The target is a type II toxin-antitoxin system HigB family toxin from Cyanophyceae.

Target sequence: MRIIKKSRIKEYWEKYPDAEASLITWTKFIENQTWNSPTELSASSIFRPDPVKNLVVFNIGGNKYRLITYIDYTNQIIFIRDFLTHAEYEKNKWKNDAWFNS

Starting nanobody, numbered sequentially along the chain: EVQLVESGGGLVQPGGSLRLSCVGSGRTESIYFRGWYRQAPGQEPEFLARIFSNGTIRYADSVKGRFTISRDLAKSTVYLQMDYLKPEDTAVYYCNALDLETEEEAWGQGTQVTVSS

In silico complex, binder last:
Amino acid sequence: MRIIKKSRIKEYWEKYPDAEASLITWTKFIENQTWNSPTELSASSIFRPDPVKNLVVFNIGGNKYRLITYIDYTNQIIFIRDFLTHAEYEKNKWKNDAWFNS
Amino acid sequence: EVQLVESGGGLVQPGGSLRLSCVGSGRTESIYFRGWYRQAPGQEPEFLARIFSNGTIRYADSVKGRFTISRDLAKSTVYLQMDYLKPEDTAVYYCNALDLETEEEAWGQGTQVTVSS
């Protein structure tokens, strides 16, 4: 899949250095993926992708972080929406993203 | 780059209708979606509707059934038909587009809609 705003991944690990290895691995993994549906995505055990309405949440650095994305399966595009600590994720403010209900 | 210009805002009575237009110019071949947002004073921008390049449409729950997005590809124009308007629909309405070439959203200047008796 093509990652849109891929440069944000580097910005995230500059803020959270312990996420660097996991984010690099995630990036390479995604670029080699060709998921055609949410069903195929949900079958993946690595990064534990979790579809929540129109967004997909990945575990980064084990359980420490959540990467919030949007996936267009038809065009094979993934958009970077946000990157959160587990604590920030549990507050549910990321569900205010305009793409969550759209 | 794409440039967007909104028009069609104005003053309307409650229960009335307006049709907003958003004309796109410049490079439009890489546009992934076009959409509408609004912002009332002191509030965060609110998503209203989006039309993707493949014709798929999304609406916010708050406007579903009252607002209709459409497009005219030949004119590079996207419309927002707003029916049964209420005072709480008063806001500046913005159109936007996501361009896959630049990977950025482009925004228009906004058009004021005022619903008041």

All structures and binding effects here are computed predictions that only experiments could confirm.

## Candidate 1

Q: What does F52L/L98G/L100P/E103S do to the starting nanobody?

A: It brings a predicted loss. In the starting binder's CDR3 loop, Leu98 and Leu100 rest against target Phe79, and Glu103 forms a salt bridge with target Arg2. In CDR2, Phe52 only grazes target Tyr70. The candidate has no reliable placement, perhaps because glycine and serine remove much of the loop's grip while proline restricts its backbone.

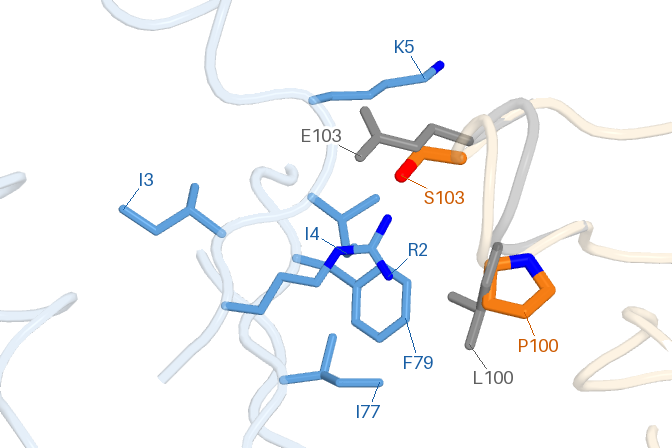
E103S and L100P overlaid on the earlier pose near target Arg2, Ile4 and Phe79, with old side chains gray, new ones orange and target residues blue. In every panel, a dashed line is a polar contact in that particular model; the text follows the consensus of the predictions, so the two can differ.

## Candidate 2

Q: How does the starting design respond to Y32D/R58M/L98I/L100A?

A: It becomes a poorer predicted binder, with an uncertain position on the target. Binder Tyr32, in CDR1, hydrogen-bonds to target Asp72, so aspartate there could set two negative charges against each other. Alanine also offers less than Leu100 to the greasy patch of target Ile4, Ile77 and Phe79.

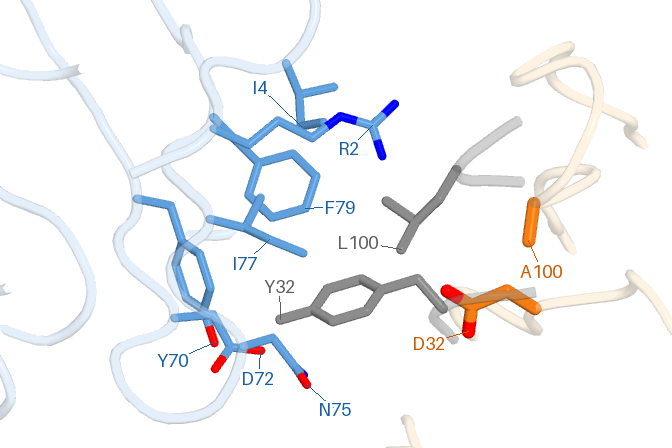
Y32D and L100A overlaid on the earlier pose near target Ile4, Asp72 and Phe79.

## Candidate 3

Q: What happens when the starting design takes F33A/L98F/E101M/E105F?

A: The result is a large predicted gain, and this becomes the best design so far. Binder Phe98 keeps leucine's contacts with target Phe79 and Trp99 and adds Arg81. Glu105 only brushed target Trp99, whereas Phe105 lies against both it and Ala98. Ala33 gives up most of Phe33's contact with that tryptophan, and Met101 just reaches target Lys5.

The pose shifts too. Binder Tyr32 and Phe52 now meet target Trp99, and binder Tyr37 hydrogen-bonds to the backbone of target Ala98, while Leu100 and Glu103 lose their bonds to target Arg2. Surrounding the tryptophan with aromatic rings plausibly buries more nonpolar surface, though no single change can take the credit.

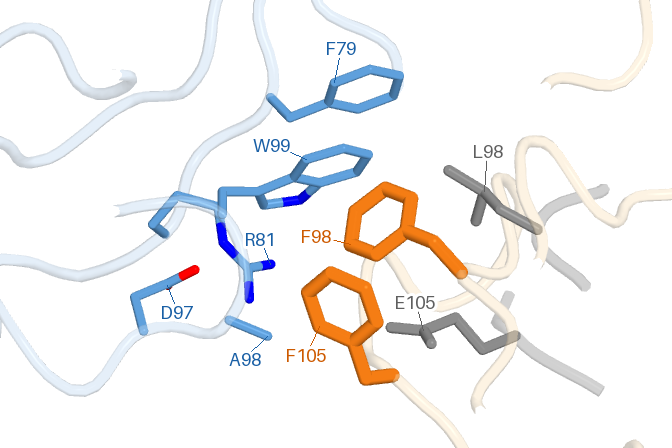
L98F and E105F beside target Phe79, Arg81, Ala98 and Trp99.

## Candidate 4

Q: Building on candidate 3, what comes of R58N/F98W?

A: A large predicted loss follows, and no dependable pose emerges. Binder Arg58 had only faint contact with target Asn54 and Ser102, so suspicion falls on position 98. Tryptophan may be too bulky for the space among target Phe79, Arg81 and Trp99.

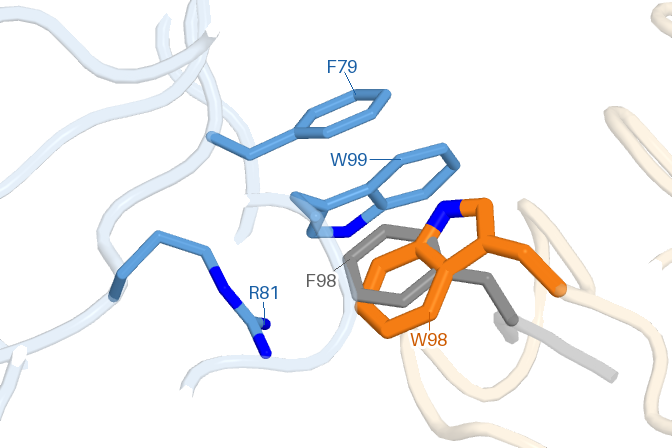
F98W beside target Phe79, Arg81 and Trp99.

## Candidate 5

Q: How does L100P/E103D compare with candidate 3?

A: It is a poorer predicted binder. Pro100 still touches target Phe79, as leucine did. Asp103 keeps a backbone hydrogen bond to target Arg81 and gains a salt bridge with Arg8, but lacks Glu103's packing and its hydrogen bonds to the backbone of target Lys5 and Ile80. Binder Thr102 and Glu104 also lose their bonds to Arg8. Aspartate may have the charge for this site without the reach.

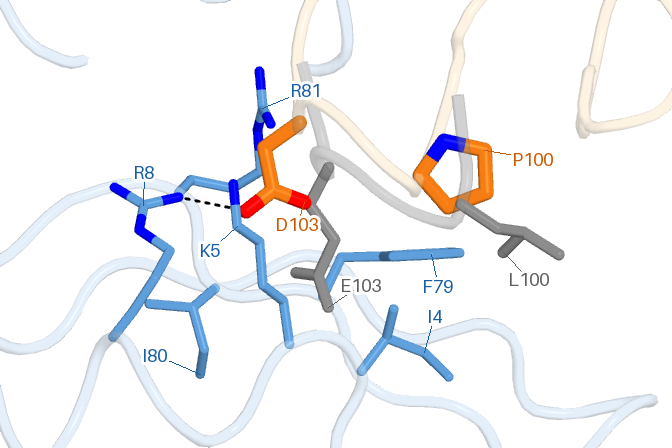
E103D and L100P near target Lys5, Arg8, Phe79 and Ile80.

## Candidate 6

Q: Where does Y32F/F98L/L100M/E103Q take candidate 3?

A: To a much poorer predicted binder that cannot be placed with confidence. Phe32 lacks the hydroxyl that lets tyrosine bond to target Asp72, and Leu98 gives up the aromatic ring. Gln103 keeps glutamate's length but drops its charge, which probably helps it accept hydrogen bonds from the target's backbone.

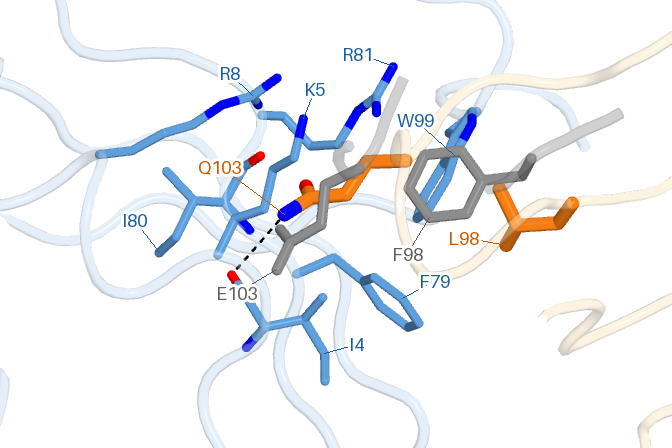
E103Q and F98L near target Lys5, Phe79, Ile80 and Trp99.

## Candidate 7

Q: What is the effect of F98W/F105N on candidate 3?

A: The predicted loss is large, and the binding arrangement is unresolved. Both original phenylalanines contact target Trp99. Tryptophan may crowd position 98, while small, polar Asn105 would cover less of target Ala98 and Trp99.

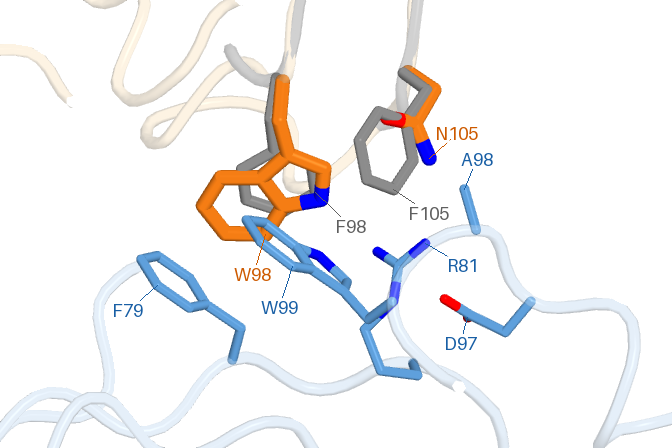
F98W and F105N overlaid on the earlier pose near target Phe79, Ala98 and Trp99.

## Candidate 8

Q: How does candidate 3 fare with R50T/F52L in CDR2?

A: It takes a large predicted loss. Binder Arg50 and Phe52 both leaned on target Trp99, and Arg50 hydrogen-bonded to target Ser102. The nanobody now adopts a different pose, with Thr50 bonding to target Asn75 and Leu52 against Asn75 and Gln76. The larger side chains seem to help hold it at the target's C-terminal tail.

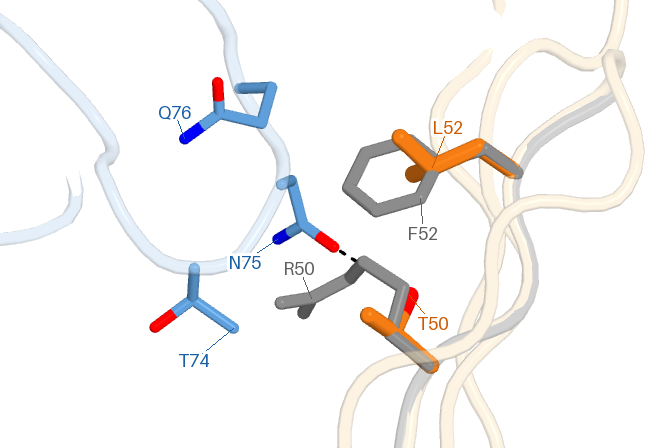
R50T and F52L near target Thr74, Asn75 and Gln76, with the old binder overlaid on the new pose.

## Candidate 9

Q: What do E29S/N54S/T56N/T102G do to candidate 3?

A: They make a much poorer predicted binder, without a trustworthy pose. Of the replaced residues, only Thr102 had a steady contact, a backbone hydrogen bond to target Arg8. Glycine could make that bond too, so the contacts don't explain the result, although a looser CDR3 might.

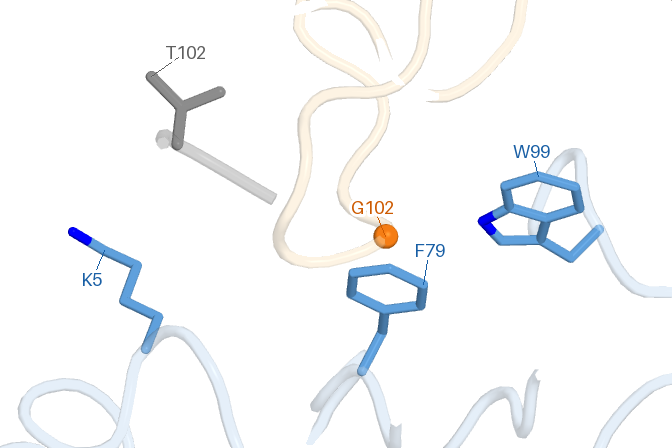
T102G overlaid on the earlier pose near target Lys5, Phe79 and Trp99.

## Candidate 10

Q: And what does T56N/T102E do to candidate 3?

A: It gives a predicted gain and becomes the best design so far. Binder Glu102 retains the backbone hydrogen bond to target Arg8 and adds a salt bridge with Lys5, while binder Met101 settles against target Ile4. Position 56 has no steady contact before or after. An acid beside this positively charged stretch is the likelier explanation, though the changes were not separated.

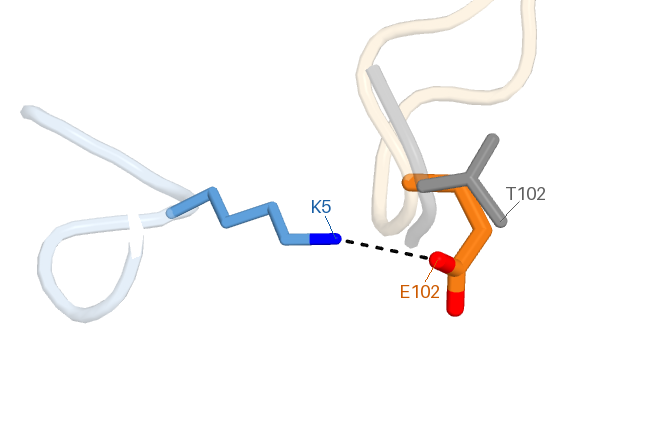
T102E beside target Lys5.

## Candidate 11

Q: Working from candidate 10, how does R58Y/L100E/M101Q/F105P turn out?

A: As a large predicted loss, with no clear pose. Binder Leu100 and Met101 covered target Phe79 and Ile4, surfaces that polar replacements probably suit less well. Proline removes the ring beside target Trp99, and tyrosine replaces an arginine that bonded to the backbone of target Ser102.

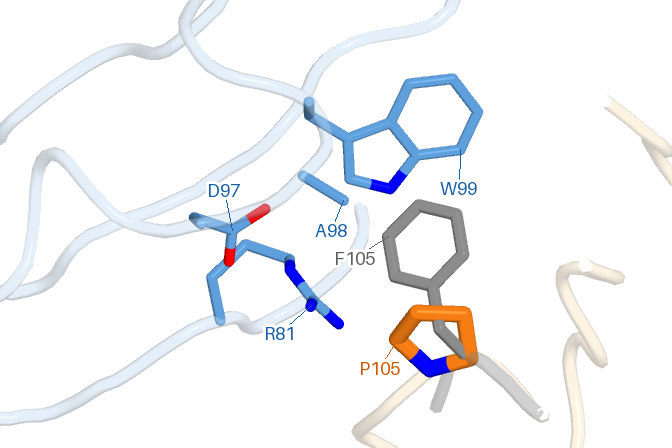
F105P overlaid on the earlier pose near target Ala98 and Trp99.

## Candidate 12

Q: What happens to candidate 10 with F52Y/N96D/F98Y/L100Y?

A: It becomes a far poorer predicted binder whose position is uncertain. The tyrosines add hydroxyls where nonpolar side chains met target Phe79 and Trp99, and burying a hydroxyl without a partner can be costly. Asp96 also adds charge where asparagine skimmed target Ala98.

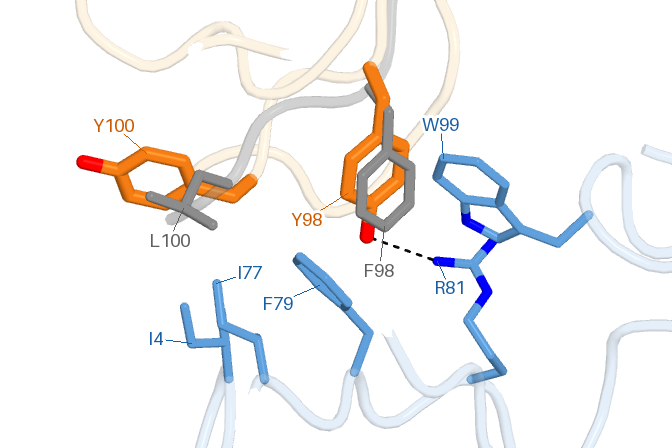
F98Y and L100Y near target Ile77, Phe79, Arg81 and Trp99.

## Candidate 13

Q: How does A33S/R34M/M101F/E102T compare with candidate 10?

A: It shows a large predicted loss and no settled pose. Thr102 cannot form the salt bridge with target Lys5, and Phe101 is stiffer than the methionine beside target Ile4. Threonine was tolerated in candidate 3, so the other changes probably contribute, even though binder Ala33 and Arg34 had little or no target contact.

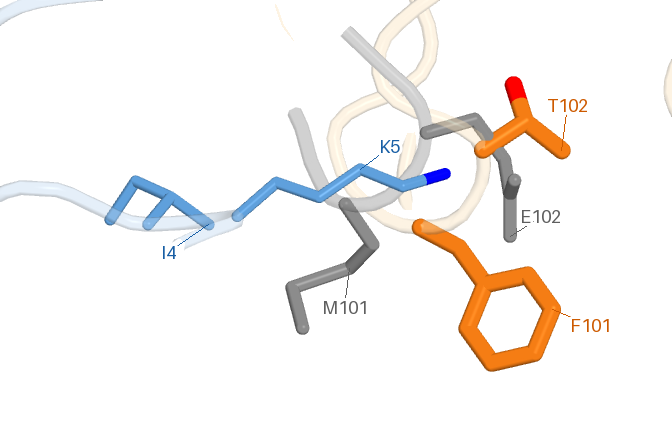
E102T and M101F overlaid on the earlier pose near target Ile4 and Lys5.

## Candidate 14

Q: What does Y32N/F52I/L100P/E103L mean for candidate 10?

A: The predicted loss is large, leaving the binder's placement in doubt. Leucine's side chain cannot reproduce Glu103's hydrogen bonds to the backbone of target Lys5 and Ile80. Asn32 and Ile52 also remove rings that bordered target Trp99, so several parts of the interface may suffer at once.

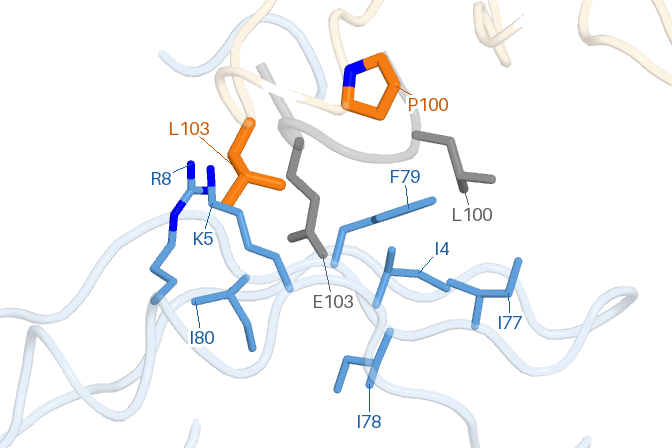
E103L and L100P overlaid on the earlier pose near target Lys5, Phe79 and Ile80.

## Candidate 15

Q: What follows from E29F/A33S/E102T/F105E in candidate 10?

A: A much poorer predicted binder results, with no convincing pose. Positions 102 and 105 return to their starting residues, giving up the acid that paired with target Lys5 and the ring against target Ala98 and Trp99. These seem likelier causes than the CDR1 changes, at sites with little or no contact.

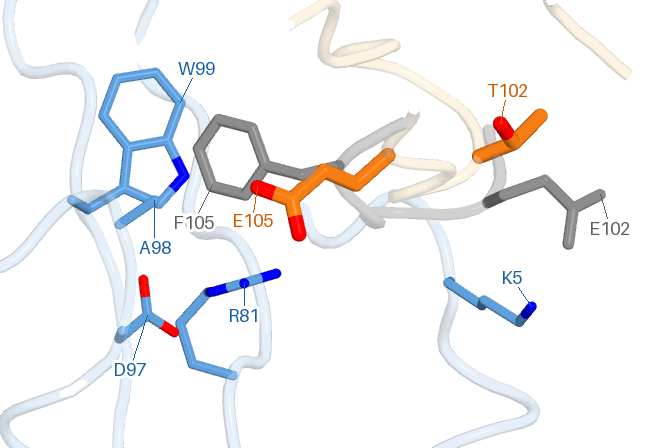
F105E and E102T overlaid on the earlier pose near target Lys5, Ala98 and Trp99.

## Candidate 16

Q: How does candidate 10 respond to F98Y/F105I?

A: With a large predicted loss and no reliable pose. Tyrosine adds only a hydroxyl near target Phe79, Arg81 and Trp99, and isoleucine stays hydrophobic but swaps a flat ring for a branched chain. At least one of these sites appears sensitive to exact shape or polarity.

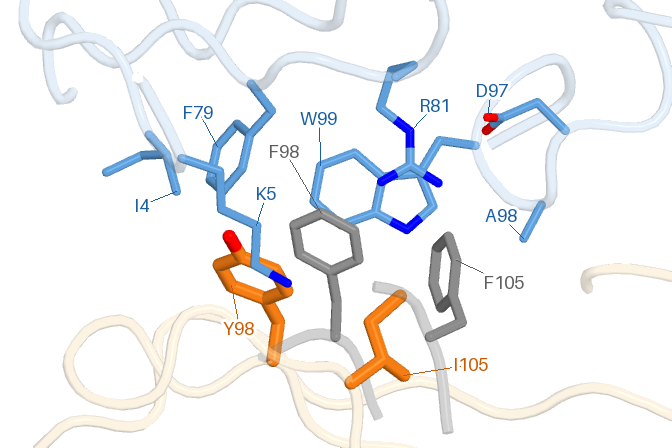
F98Y and F105I near target Phe79, Arg81, Ala98 and Trp99.

## Candidate 17

Q: What does R50Y/F52W/M101F/F105W do to candidate 10?

A: It produces a far poorer predicted binder. Tyr50, Trp52 and Trp105 all touch target Trp99, but the pose shifts. Binder positions 47, 50 and 58 lose their contacts with target Ser102 and meet Ala98 instead, with Arg58 also bonding to the backbone of Asp97. Binder Tyr37 loses its hydrogen bond, and Phe101 leaves target Ile4 to graze Arg2. Extra aromatic bulk seems to displace the surrounding contacts.

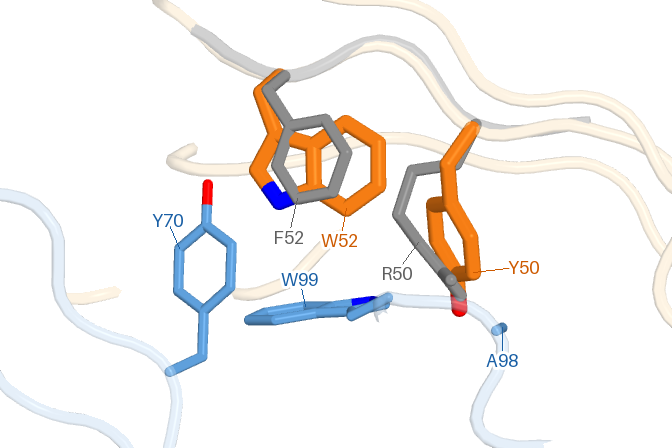
R50Y and F52W near target Tyr70, Ala98 and Trp99, with the old binder overlaid on the new pose.

## Candidate 18

Q: Where does Y32W/R58Y/F98G/E102D leave candidate 10?

A: At a large predicted loss, with its orientation unclear. Gly98 would leave a gap between target Phe79 and Trp99. Trp32 lacks tyrosine's hydroxyl for target Asp72, Tyr58 may not keep arginine's bond to target Ser102, and the shorter Asp102 may struggle to reach target Lys5.

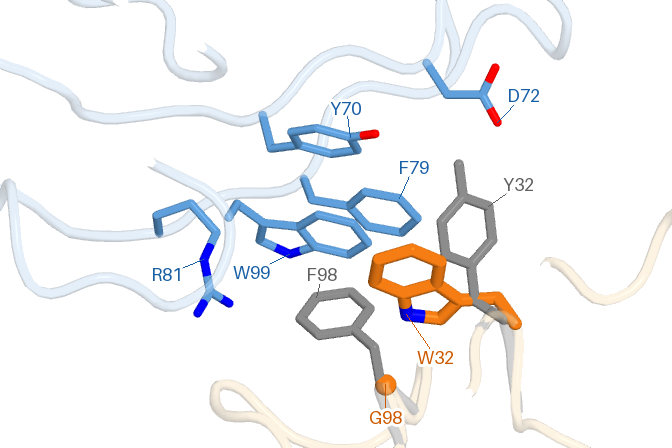
Y32W and F98G overlaid on the earlier pose near target Asp72, Phe79 and Trp99.

## Candidate 19

Q: How does R50Y/F98I/E103F/F105Y fare against candidate 10?

A: It is a much poorer predicted binder and has no well-defined pose. Phenylalanine's ring cannot replace Glu103's hydrogen bonds to the target's backbone. The other changes all alter side chains that touched target Trp99, so the blame cannot be assigned to one position.

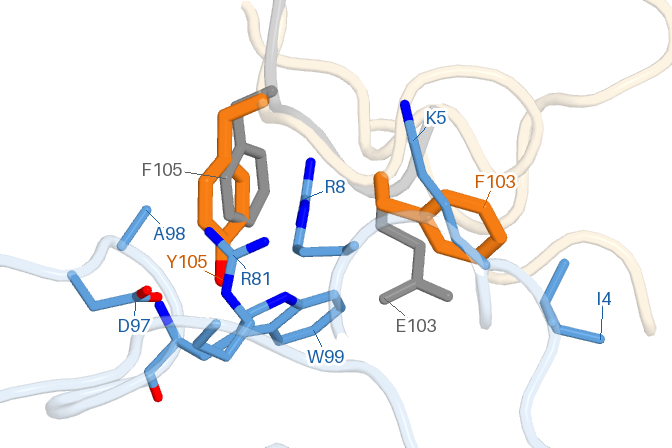
E103F and F105Y overlaid on the earlier pose near target Lys5, Arg8, Ala98 and Trp99.

## What the predictions favor

The best design overall is candidate 10, which carries F33A/T56N/L98F/E101M/T102E/E105F. It is a far better predicted binder than the start, and its interface is modelled with confidence.

Final sequence: EVQLVESGGGLVQPGGSLRLSCVGSGRTESIYARGWYRQAPGQEPEFLARIFSNGNIRYADSVKGRFTISRDLAKSTVYLQMDYLKPEDTAVYYCNAFDLMEEEFAWGQGTQVTVSS

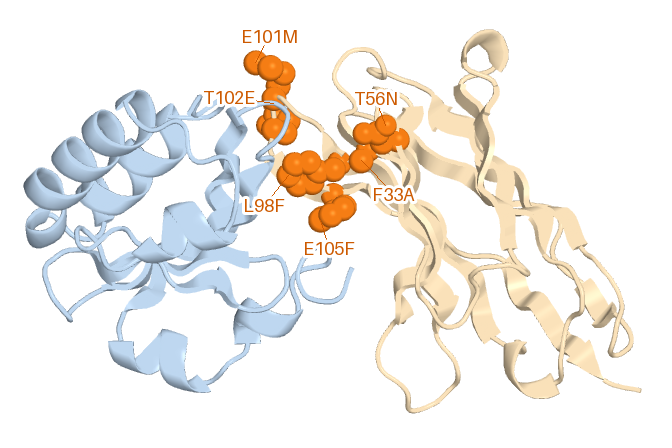
The final complex, with the target pale blue, the binder pale orange and side chains that differ from the start as orange spheres.

The predictions favor a snug, largely aromatic surround for target Phe79 and Trp99. On the binder, that means phenylalanine at 52, 98 and 105, tyrosine at 32 with its hydrogen bond to target Asp72, and a small residue at 33. Nonpolar Leu100 and Met101 cover target Phe79 and Ile4.

Beside target Lys5 and Arg8, they favor glutamates. Binder Glu102 and Glu104 form the salt bridges, while Glu103 reaches the backbone of target Lys5 and Ile80. At the target's tail, binder Arg50, Arg58 and Phe47 hold Ser102, and framework Tyr37 and Trp107 meet Ala98.

The predictions argue against resizing the phenylalanines or making them polar, shortening or neutralizing Glu103, and replacing the CDR2 arginines. Every candidate combined several changes, so these preferences are inferences from groups of changes, not verdicts on single residues.